# Tuning a nanobody against 5-carboxymethyl-2-hydroxymuconate Delta-isomerase

The starting design is a 126-residue nanobody modelled against a largely helical patch of 5-carboxymethyl-2-hydroxymuconate Delta-isomerase from Motilimonas. Every structure and every change in binding here comes from computation, not experiment.

Target sequence: MPHLVLDFSEDLASTHDIPALLNAIHNTARDTGLFTPSAIKSRAKPYPFYRIGDMNESAKFLHLTVFLLKGRTDKEKYQFSQLMCRTLSELIDIPGSISVDVRDLDEEVYSKRLP

Starting nanobody: EVQLQASGGGLVQAGGSLRLSCAASGRLSIFGAVAWFRQAPGKEREFVTAIATRDNRTSYTDSVKGRFTISRDNAKNTVYLEMNSLKPEDTAVYYCATNLIVFPLSDLREDEMLYWGQGTQVTVSS

Modelled complex:
Amino acid sequence: MPHLVLDFSEDLASTHDIPALLNAIHNTARDTGLFTPSAIKSRAKPYPFYRIGDMNESAKFLHLTVFLLKGRTDKEKYQFSQLMCRTLSELIDIPGSISVDVRDLDEEVYSKRLP
Amino acid sequence: EVQLQASGGGLVQAGGSLRLSCAASGRLSIFGAVAWFRQAPGKEREFVTAIATRDNRTSYTDSVKGRFTISRDNAKNTVYLEMNSLKPEDTAVYYCATNLIVFPLSDLREDEMLYWGQGTQVTVSS
Repeated sequence: MPHLVLDFSEDLASTHDIPALLNAIHNTARDTGLFTPSAIKSRAKPYPFYRIGDMNESAKFLHLTVFLLKGRTDKEKYQFSQLMCRTLSELIDIPGSISVDVRDLDEEVYSKRLP
Repeated sequence: EVQLQASGGGLVQAGGSLRLSCAASGRLSIFGAVAWFRQAPGKEREFVTAIATRDNRTSYTDSVKGRFTISRDNAKNTVYLEMNSLKPEDTAVYYCATNLIVFPLSDLREDEMLYWGQGTQVTVSS
């Protein structure tokens, strides 16, 4: 039941189509067949204040956090993070950082409204 | 869950030909590679061939080079294995498998594959 959360440098929105980028990562996840399509939830949040190591003011970031139910192997999670990272990198070329993290949700404490 | 469906196996005489198919429930174009492995009775499963789904690069184990051809049809979301000049030594259960990232195809190992199809039996009679 994945949540896809894209954190990004706010000023990227002035030069890039963030909704299109969000749709691309959503569709990539859908196209794997790993998840029920209706279960994928995606959102993006801008950060007006950030710093990328010791890089100058031109540096930007994109960071995708994937939350999914526990039970997949580290090998699968790593390969998924690499797929998502490549998807972002192919659509946007920025100075700075592009990264993806995959985090487990414990089904014993995870709830959602049932249809 | 990614589902792979391998089909096309059968009984064939030595020197004959077969075409195996591997159909996927996810879109193959976003995966890293699709590979065929085979397992003969009493032996470990071994790599046969792979195709990188992004650029269609291919790799073959030495014993099948020149006889087997792997290809991909994006419209049908399917990978094919054309097997020609079949030998009794090619008798095995053939499995297709896939993963999500690109590896060097020449170094592709069984433990780097994430999703496996059910096998299809190929029997080559002498």

Residues are numbered sequentially along each chain, without an antibody numbering scheme.

The binder's CDR3 lies along one target helix. Its L100, I101, L114 and Y115 cover target K75, E76, Q79, F80, Q82 and the nearby loop residue L34, while its backbone hydrogen-bonds to K75 and Q79. CDR1 rests against target D31 and T32, at the end of another helix. Binder E1 and R54 form salt bridges with target R72 and E90, respectively.

Each variant makes substitutions in the running best nanobody and is compared with it.

## 1. N99R/Y115H

In CDR3, N99 only grazes target Q79, whereas Y115 lies against target L34 and E76 and hydrogen-bonds to the latter. Predicted affinity falls sharply, so the starting design remains the running best.

The variant cannot be placed reliably on the target. Histidine may be too short to reproduce the tyrosine's contacts, or the long, charged arginine may disturb the loop.

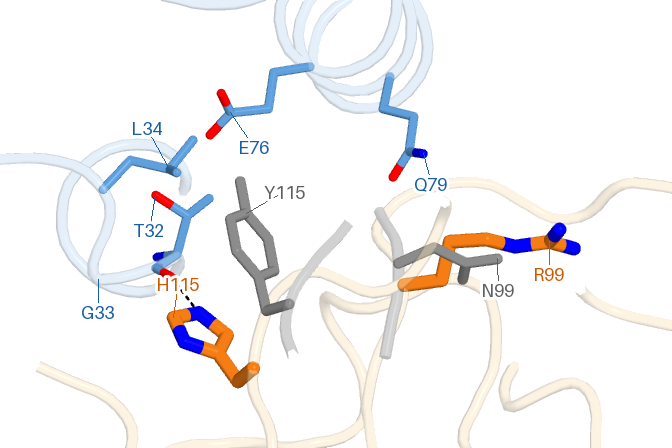
Y115H and N99R near target L34, E76 and Q79, with old side chains gray, new ones orange and target residues blue. The close-ups each come from a single predicted structure, whose polar contacts are dashed; the discussion ignores those that don't recur across predictions.

## 2. F31H/Y115F

F31 in CDR1 touches target T32, and Y115 donates its hydrogen bond to target E76. The pair is predicted to boost binding and becomes the running best.

H31 hydrogen-bonds to the backbone of target T28 and contacts T28, D31 and L83. Its neighbors adjust: binder R27 trades target D31 for R30 and G33, and binder S29 replaces I30 against target T32. F115 still touches E76 but loses the hydrogen bond and the L34 contact. Histidine's ability to both pack and hydrogen-bond plausibly explains the gain, although neither substitution is tested alone.

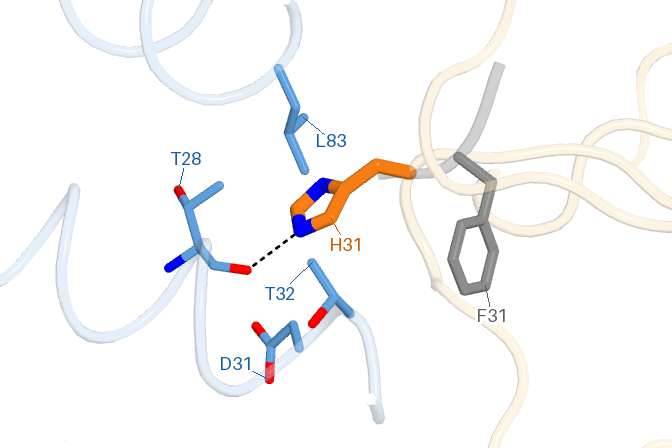
F31H beside target T28, D31, T32 and L83.

## 3. L100F/M113L

In CDR3, L100 nestles among target L34, Q79 and F80, with its backbone hydrogen-bonded to Q79. M113 meets target K75 through a backbone hydrogen bond. The combination is predicted to be very harmful and is dropped.

No dependable complex emerges. Leucine at 113 could in principle keep a backbone bond, so the likelier problem is a phenyl ring crowding the space that L100 fills.

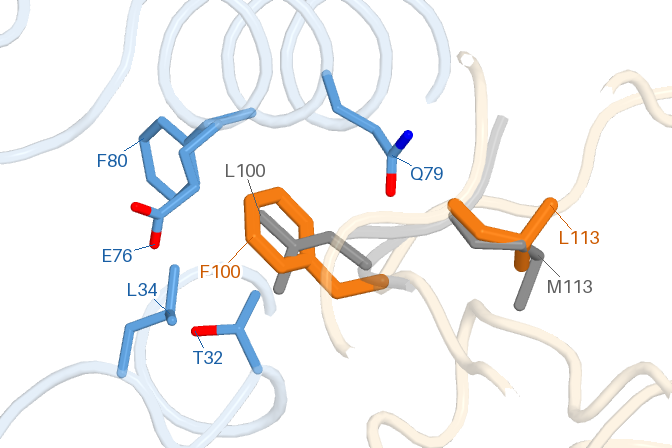
L100F and M113L with target L34, Q79 and F80.

## 4. N99L/L114Y

N99 has only its glancing contact with target Q79, while L114, also in CDR3, lies across target K75, E76 and Q79. These substitutions are predicted to diminish binding greatly, and the running best stands.

The variant's position on the target is uncertain. Leucine can fit against the carbon portions of those polar side chains, where tyrosine may be too bulky, but N99L could also contribute.

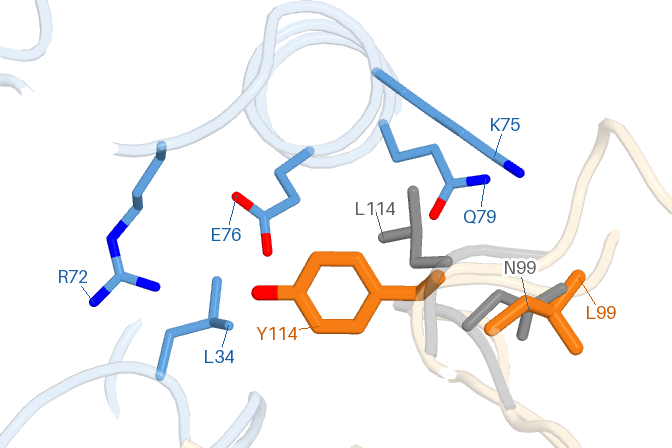
L114Y and N99L with target K75, E76 and Q79.

## 5. L100F/F103P

The leucine against target L34, Q79 and F80 again becomes phenylalanine. Proline replaces CDR3's F103, which brushes target Q79 and Q82. Predicted affinity drops steeply, and neither substitution is kept.

There is no trustworthy model of the new contacts. A second loss involving L100F adds to the suspicion of crowding, though proline might independently bend the loop out of shape.

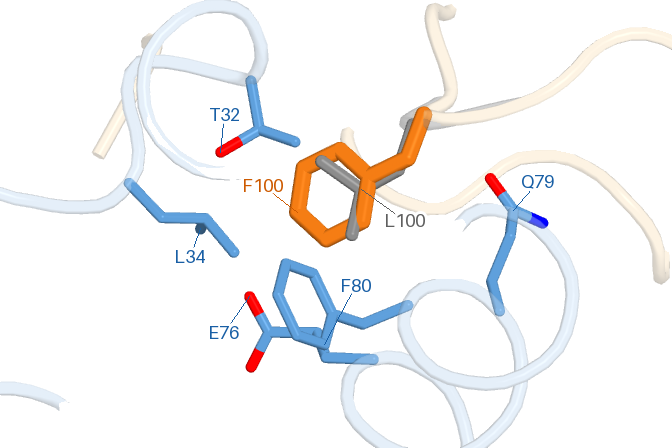
L100F among target T32, L34, E76, Q79 and F80.

## 6. I101E

In the running best, I101 of CDR3 sits against target Q79, Q82, L83 and R86. This single substitution is predicted to be severely harmful, so isoleucine stays.

Glutamate might seem a natural partner for R86, yet the variant finds no convincing placement. The site probably needs a nonpolar group over L83, and partly burying a charge could cost more than a salt bridge would repay.

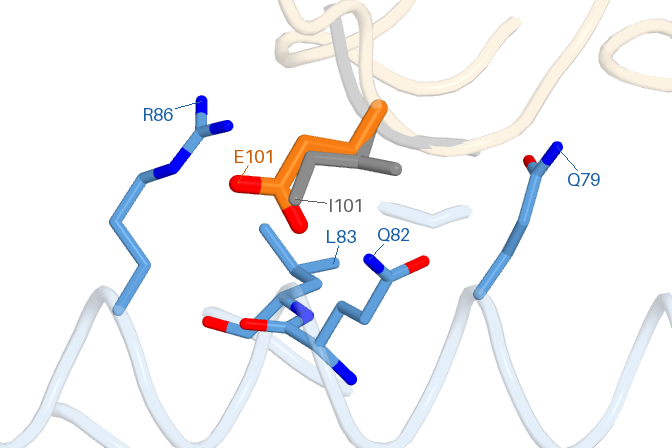
I101E, overlaid on the earlier design's pose, with target Q79, Q82, L83 and R86.

## 7. I101P/M113F

Proline replaces the same isoleucine on target Q79, Q82, L83 and R86, and phenylalanine replaces M113, whose backbone bonds to target K75. The result is a large fall in predicted affinity, and the variant is discarded.

Its contacts cannot be assigned with confidence. Proline is nonpolar, but it constrains the backbone and lacks isoleucine's reach, which may spoil the fit. A cost from M113F remains possible.

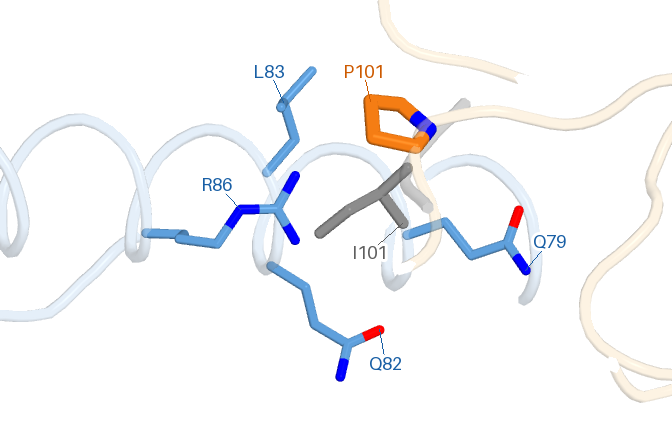
I101P facing target Q79, Q82, L83 and R86.

## 8. T53I/F115Y

T53 in CDR2 has no consistent contact with the target. F115, which touches target E76, returns to tyrosine. Predicted affinity rises, and both substitutions enter the running best.

Y115 regains the hydrogen bond to E76, while I53 stays out of steady contact. A hydroxyl donating to a carboxylate is the most visible explanation, but an indirect effect of T53I cannot be excluded. If the hydroxyl matters, variant 2 may have improved despite Y115F.

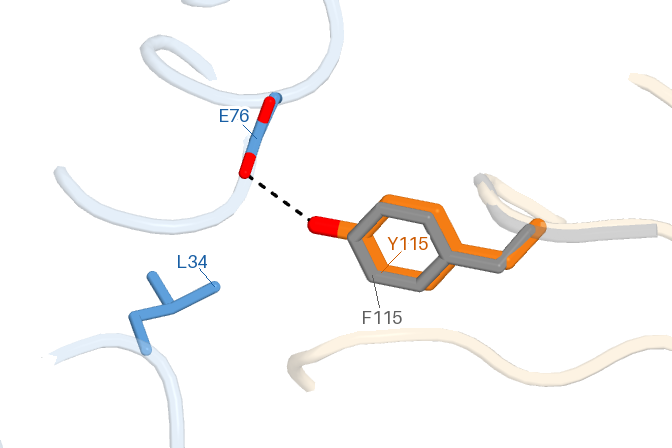
F115Y next to target L34 and E76.

## 9. S29T/V102P

S29 in CDR1 rests on target T32, and the backbone of V102 in CDR3 hydrogen-bonds to target R86. Together the substitutions are predicted to diminish binding substantially and are left behind.

Both positions keep their contacts, and P102 also leans on R86. Elsewhere, however, binder I30 loses its backbone hydrogen bond and packing with target D31, and H31 loses its bond to target T28. Binder R27 gains a salt bridge to D31 but approaches the target's like-charged R30. A loosened CDR1 probably explains the loss, though either substitution could be responsible.

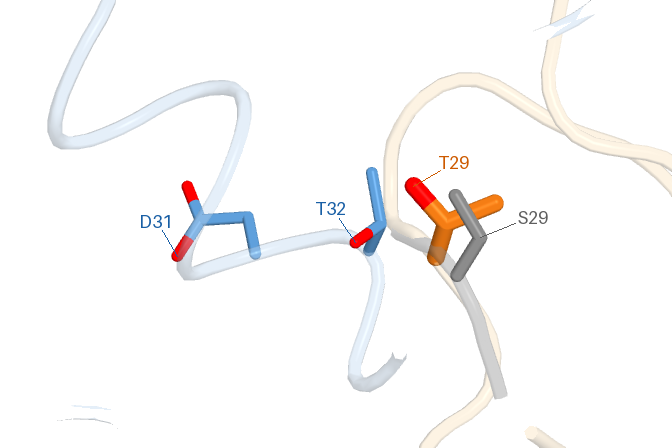
S29T beside target D31 and T32.

## 10. R57S

R57 lies in CDR2 and has no regular partner on the target. Replacing it with serine is predicted to be harmless but brings no gain, so the running best is unchanged.

S57 has no such partner either, which suggests that length and charge here matter little to the interface.

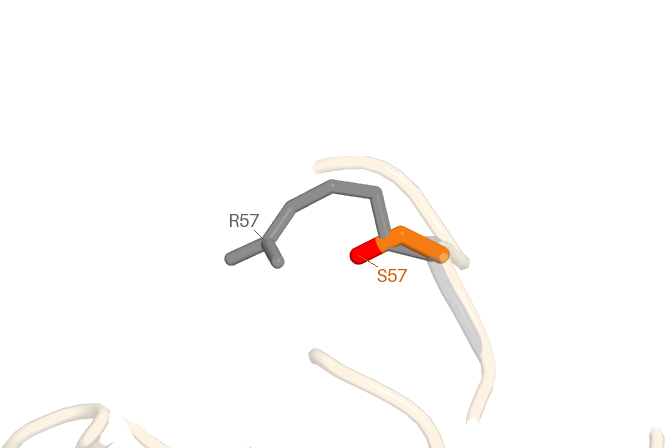
R57S, with no target residue near enough to draw.

## 11. L114F

Phenylalanine replaces the leucine spanning target K75, E76 and Q79. Predicted affinity falls a long way, and L114 is retained.

The complex is too uncertain to inspect, but this time the substitution is isolated. Along with variant 4, it suggests that being hydrophobic is not enough here: a broad, rigid ring seems to fit the helix less well than branched leucine.

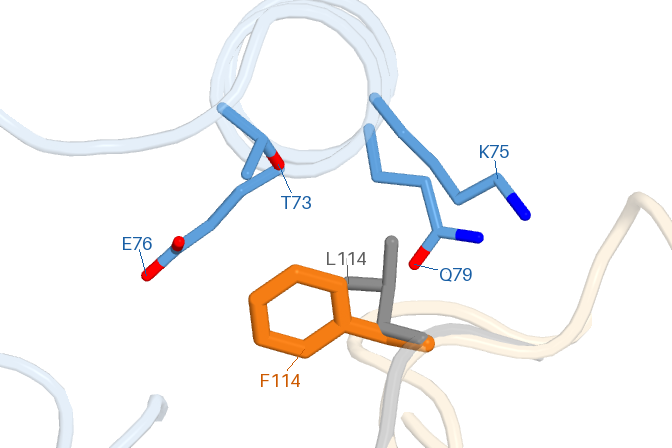
L114F against target T73, K75, E76 and Q79.

## 12. N99D/L100V

N99, at the fringe of target Q79, becomes acidic, and L100, against target L34, Q79 and F80, becomes shorter. The pair is predicted to be strongly harmful and is not carried forward.

No reliable arrangement is found. Valine may fail to reach L34 and F80, which would mean that the site favors leucine over both smaller and larger residues. Alternatively, N99 may support the loop's shape, since every variant replacing it fares badly.

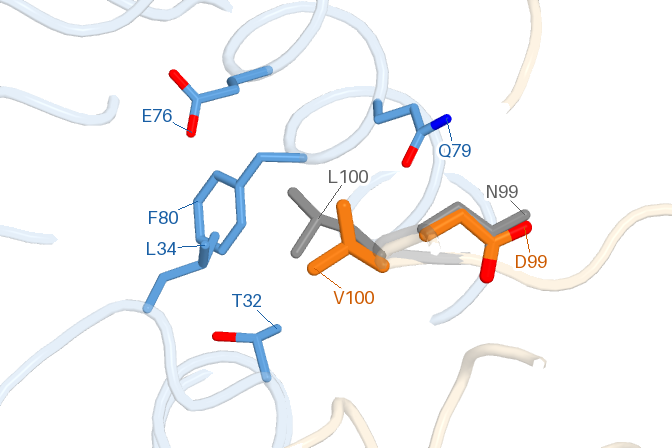
L100V and N99D near target L34, Q79 and F80.

## 13. P104R

P104 sits in CDR3 without lasting contact with the target. Arginine here is predicted to be helpful, and this variant becomes the running best.

R104 makes no lasting contact either, so direct interactions do not explain the gain. A change in the loop's flexibility or charge is one possibility.

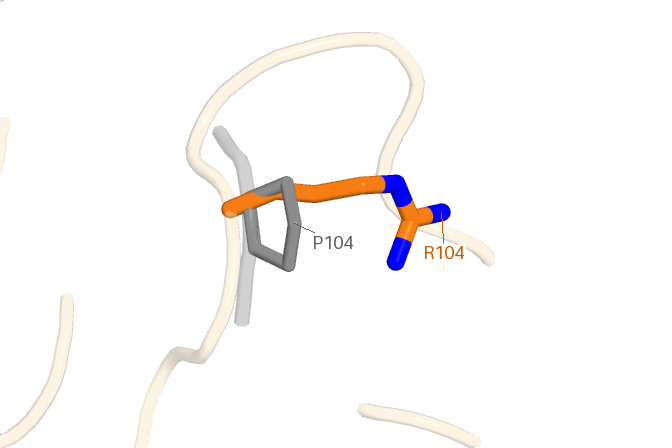
P104R, with no target residue within drawing range.

## 14. R57S/I101V

R57 lies off the interface, while I101 touches target Q79, Q82, L83 and R86. Predicted affinity is essentially unchanged, and the running best stays.

V101 keeps Q79 and L83 but no longer reaches Q82 or R86. Set beside glutamate and proline, this suggests that a branched, nonpolar side chain over Q79 and L83 supplies most of what the position needs.

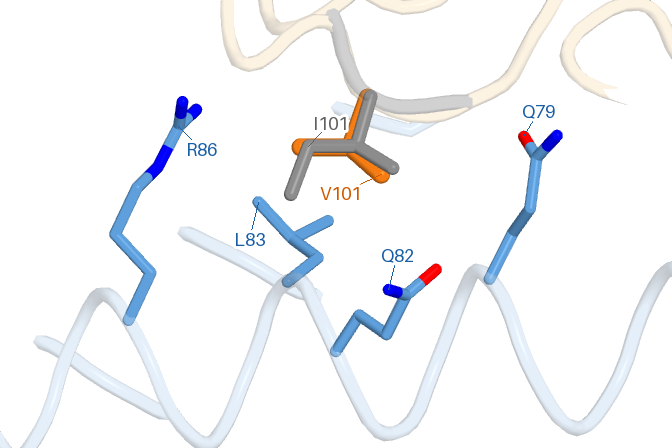
I101V with target Q79, Q82, L83 and R86.

## 15. I101V/S106D

The isoleucine on target Q79, Q82, L83 and R86 is shortened again, now with aspartate replacing S106, a CDR3 residue that does not steadily engage the target. The pair is predicted to be neutral and is not adopted.

V101 again touches just Q79 and L83, and D106 gains no partner. The new charge is probably tolerated because it sits outside the contact surface.

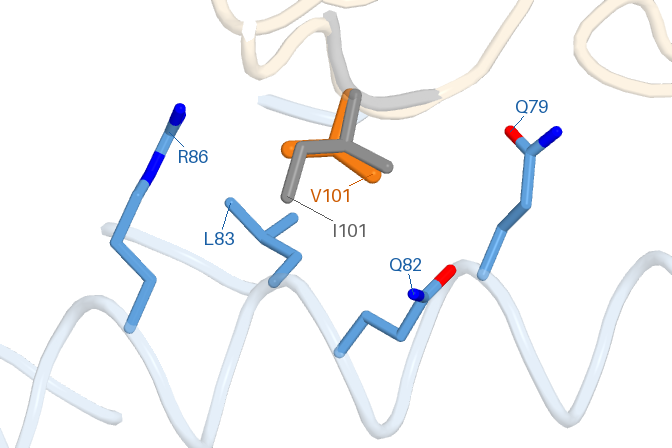
I101V alongside target Q79, Q82, L83 and R86.

## 16. R57S/D107G

Neither R57 in CDR2 nor D107 in CDR3 touches the target consistently. Predicted affinity holds about level, leaving the running best in place.

Serine and glycine add no stable contacts, consistent with both positions being peripheral.

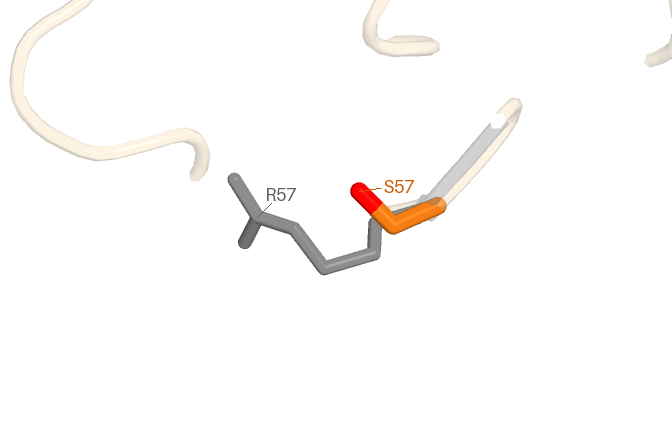
R57S, with the target too distant to show.

## What the predictions favor

The best design overall is variant 13, with predicted binding far better than that of the start. It carries F31H/T53I/P104R, with position 115 back at its original tyrosine.

Final nanobody: EVQLQASGGGLVQAGGSLRLSCAASGRLSIHGAVAWFRQAPGKEREFVTAIAIRDNRTSYTDSVKGRFTISRDNAKNTVYLEMNSLKPEDTAVYYCATNLIVFRLSDLREDEMLYWGQGTQVTVSS

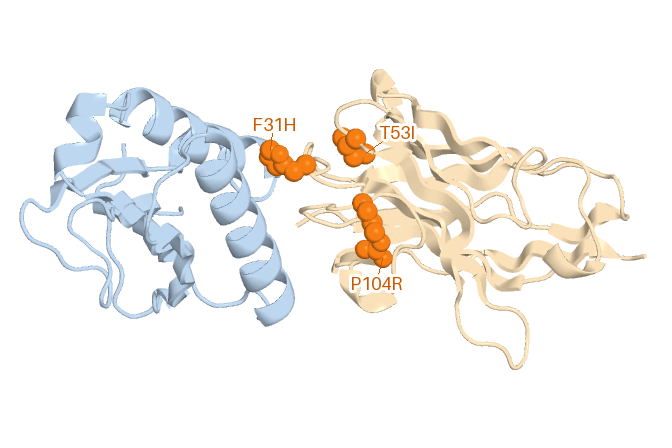
The final complex, with the target pale blue, the binder pale orange and side chains that differ from the start as orange spheres.

In this confidently modelled interface, CDR3 carries most of the contact. The predictions favor branched aliphatic side chains: leucine at 100 against target L34, Q79 and F80, isoleucine or valine at 101 over target Q79 and L83, and leucine at 114 across target K75, E76 and Q79. They also favor a loop shape that preserves backbone hydrogen bonds to target K75, Q79 and R86.

Around that core, the best design uses rings that can also hydrogen-bond: H31 to the backbone of target T28, and Y115 to target E76, although neither is tested in isolation. Arginine is favored over proline at 104 despite having no steady partner.

The predictions argue against an aromatic ring at 114 and a negative charge at 101. On the weaker evidence of paired substitutions, they also discourage resizing L100, replacing N99 or M113, putting proline at 101 to 103, and disturbing CDR1's hydrogen bonds. The substitutions tried at 57, 106 and 107 make little predicted difference.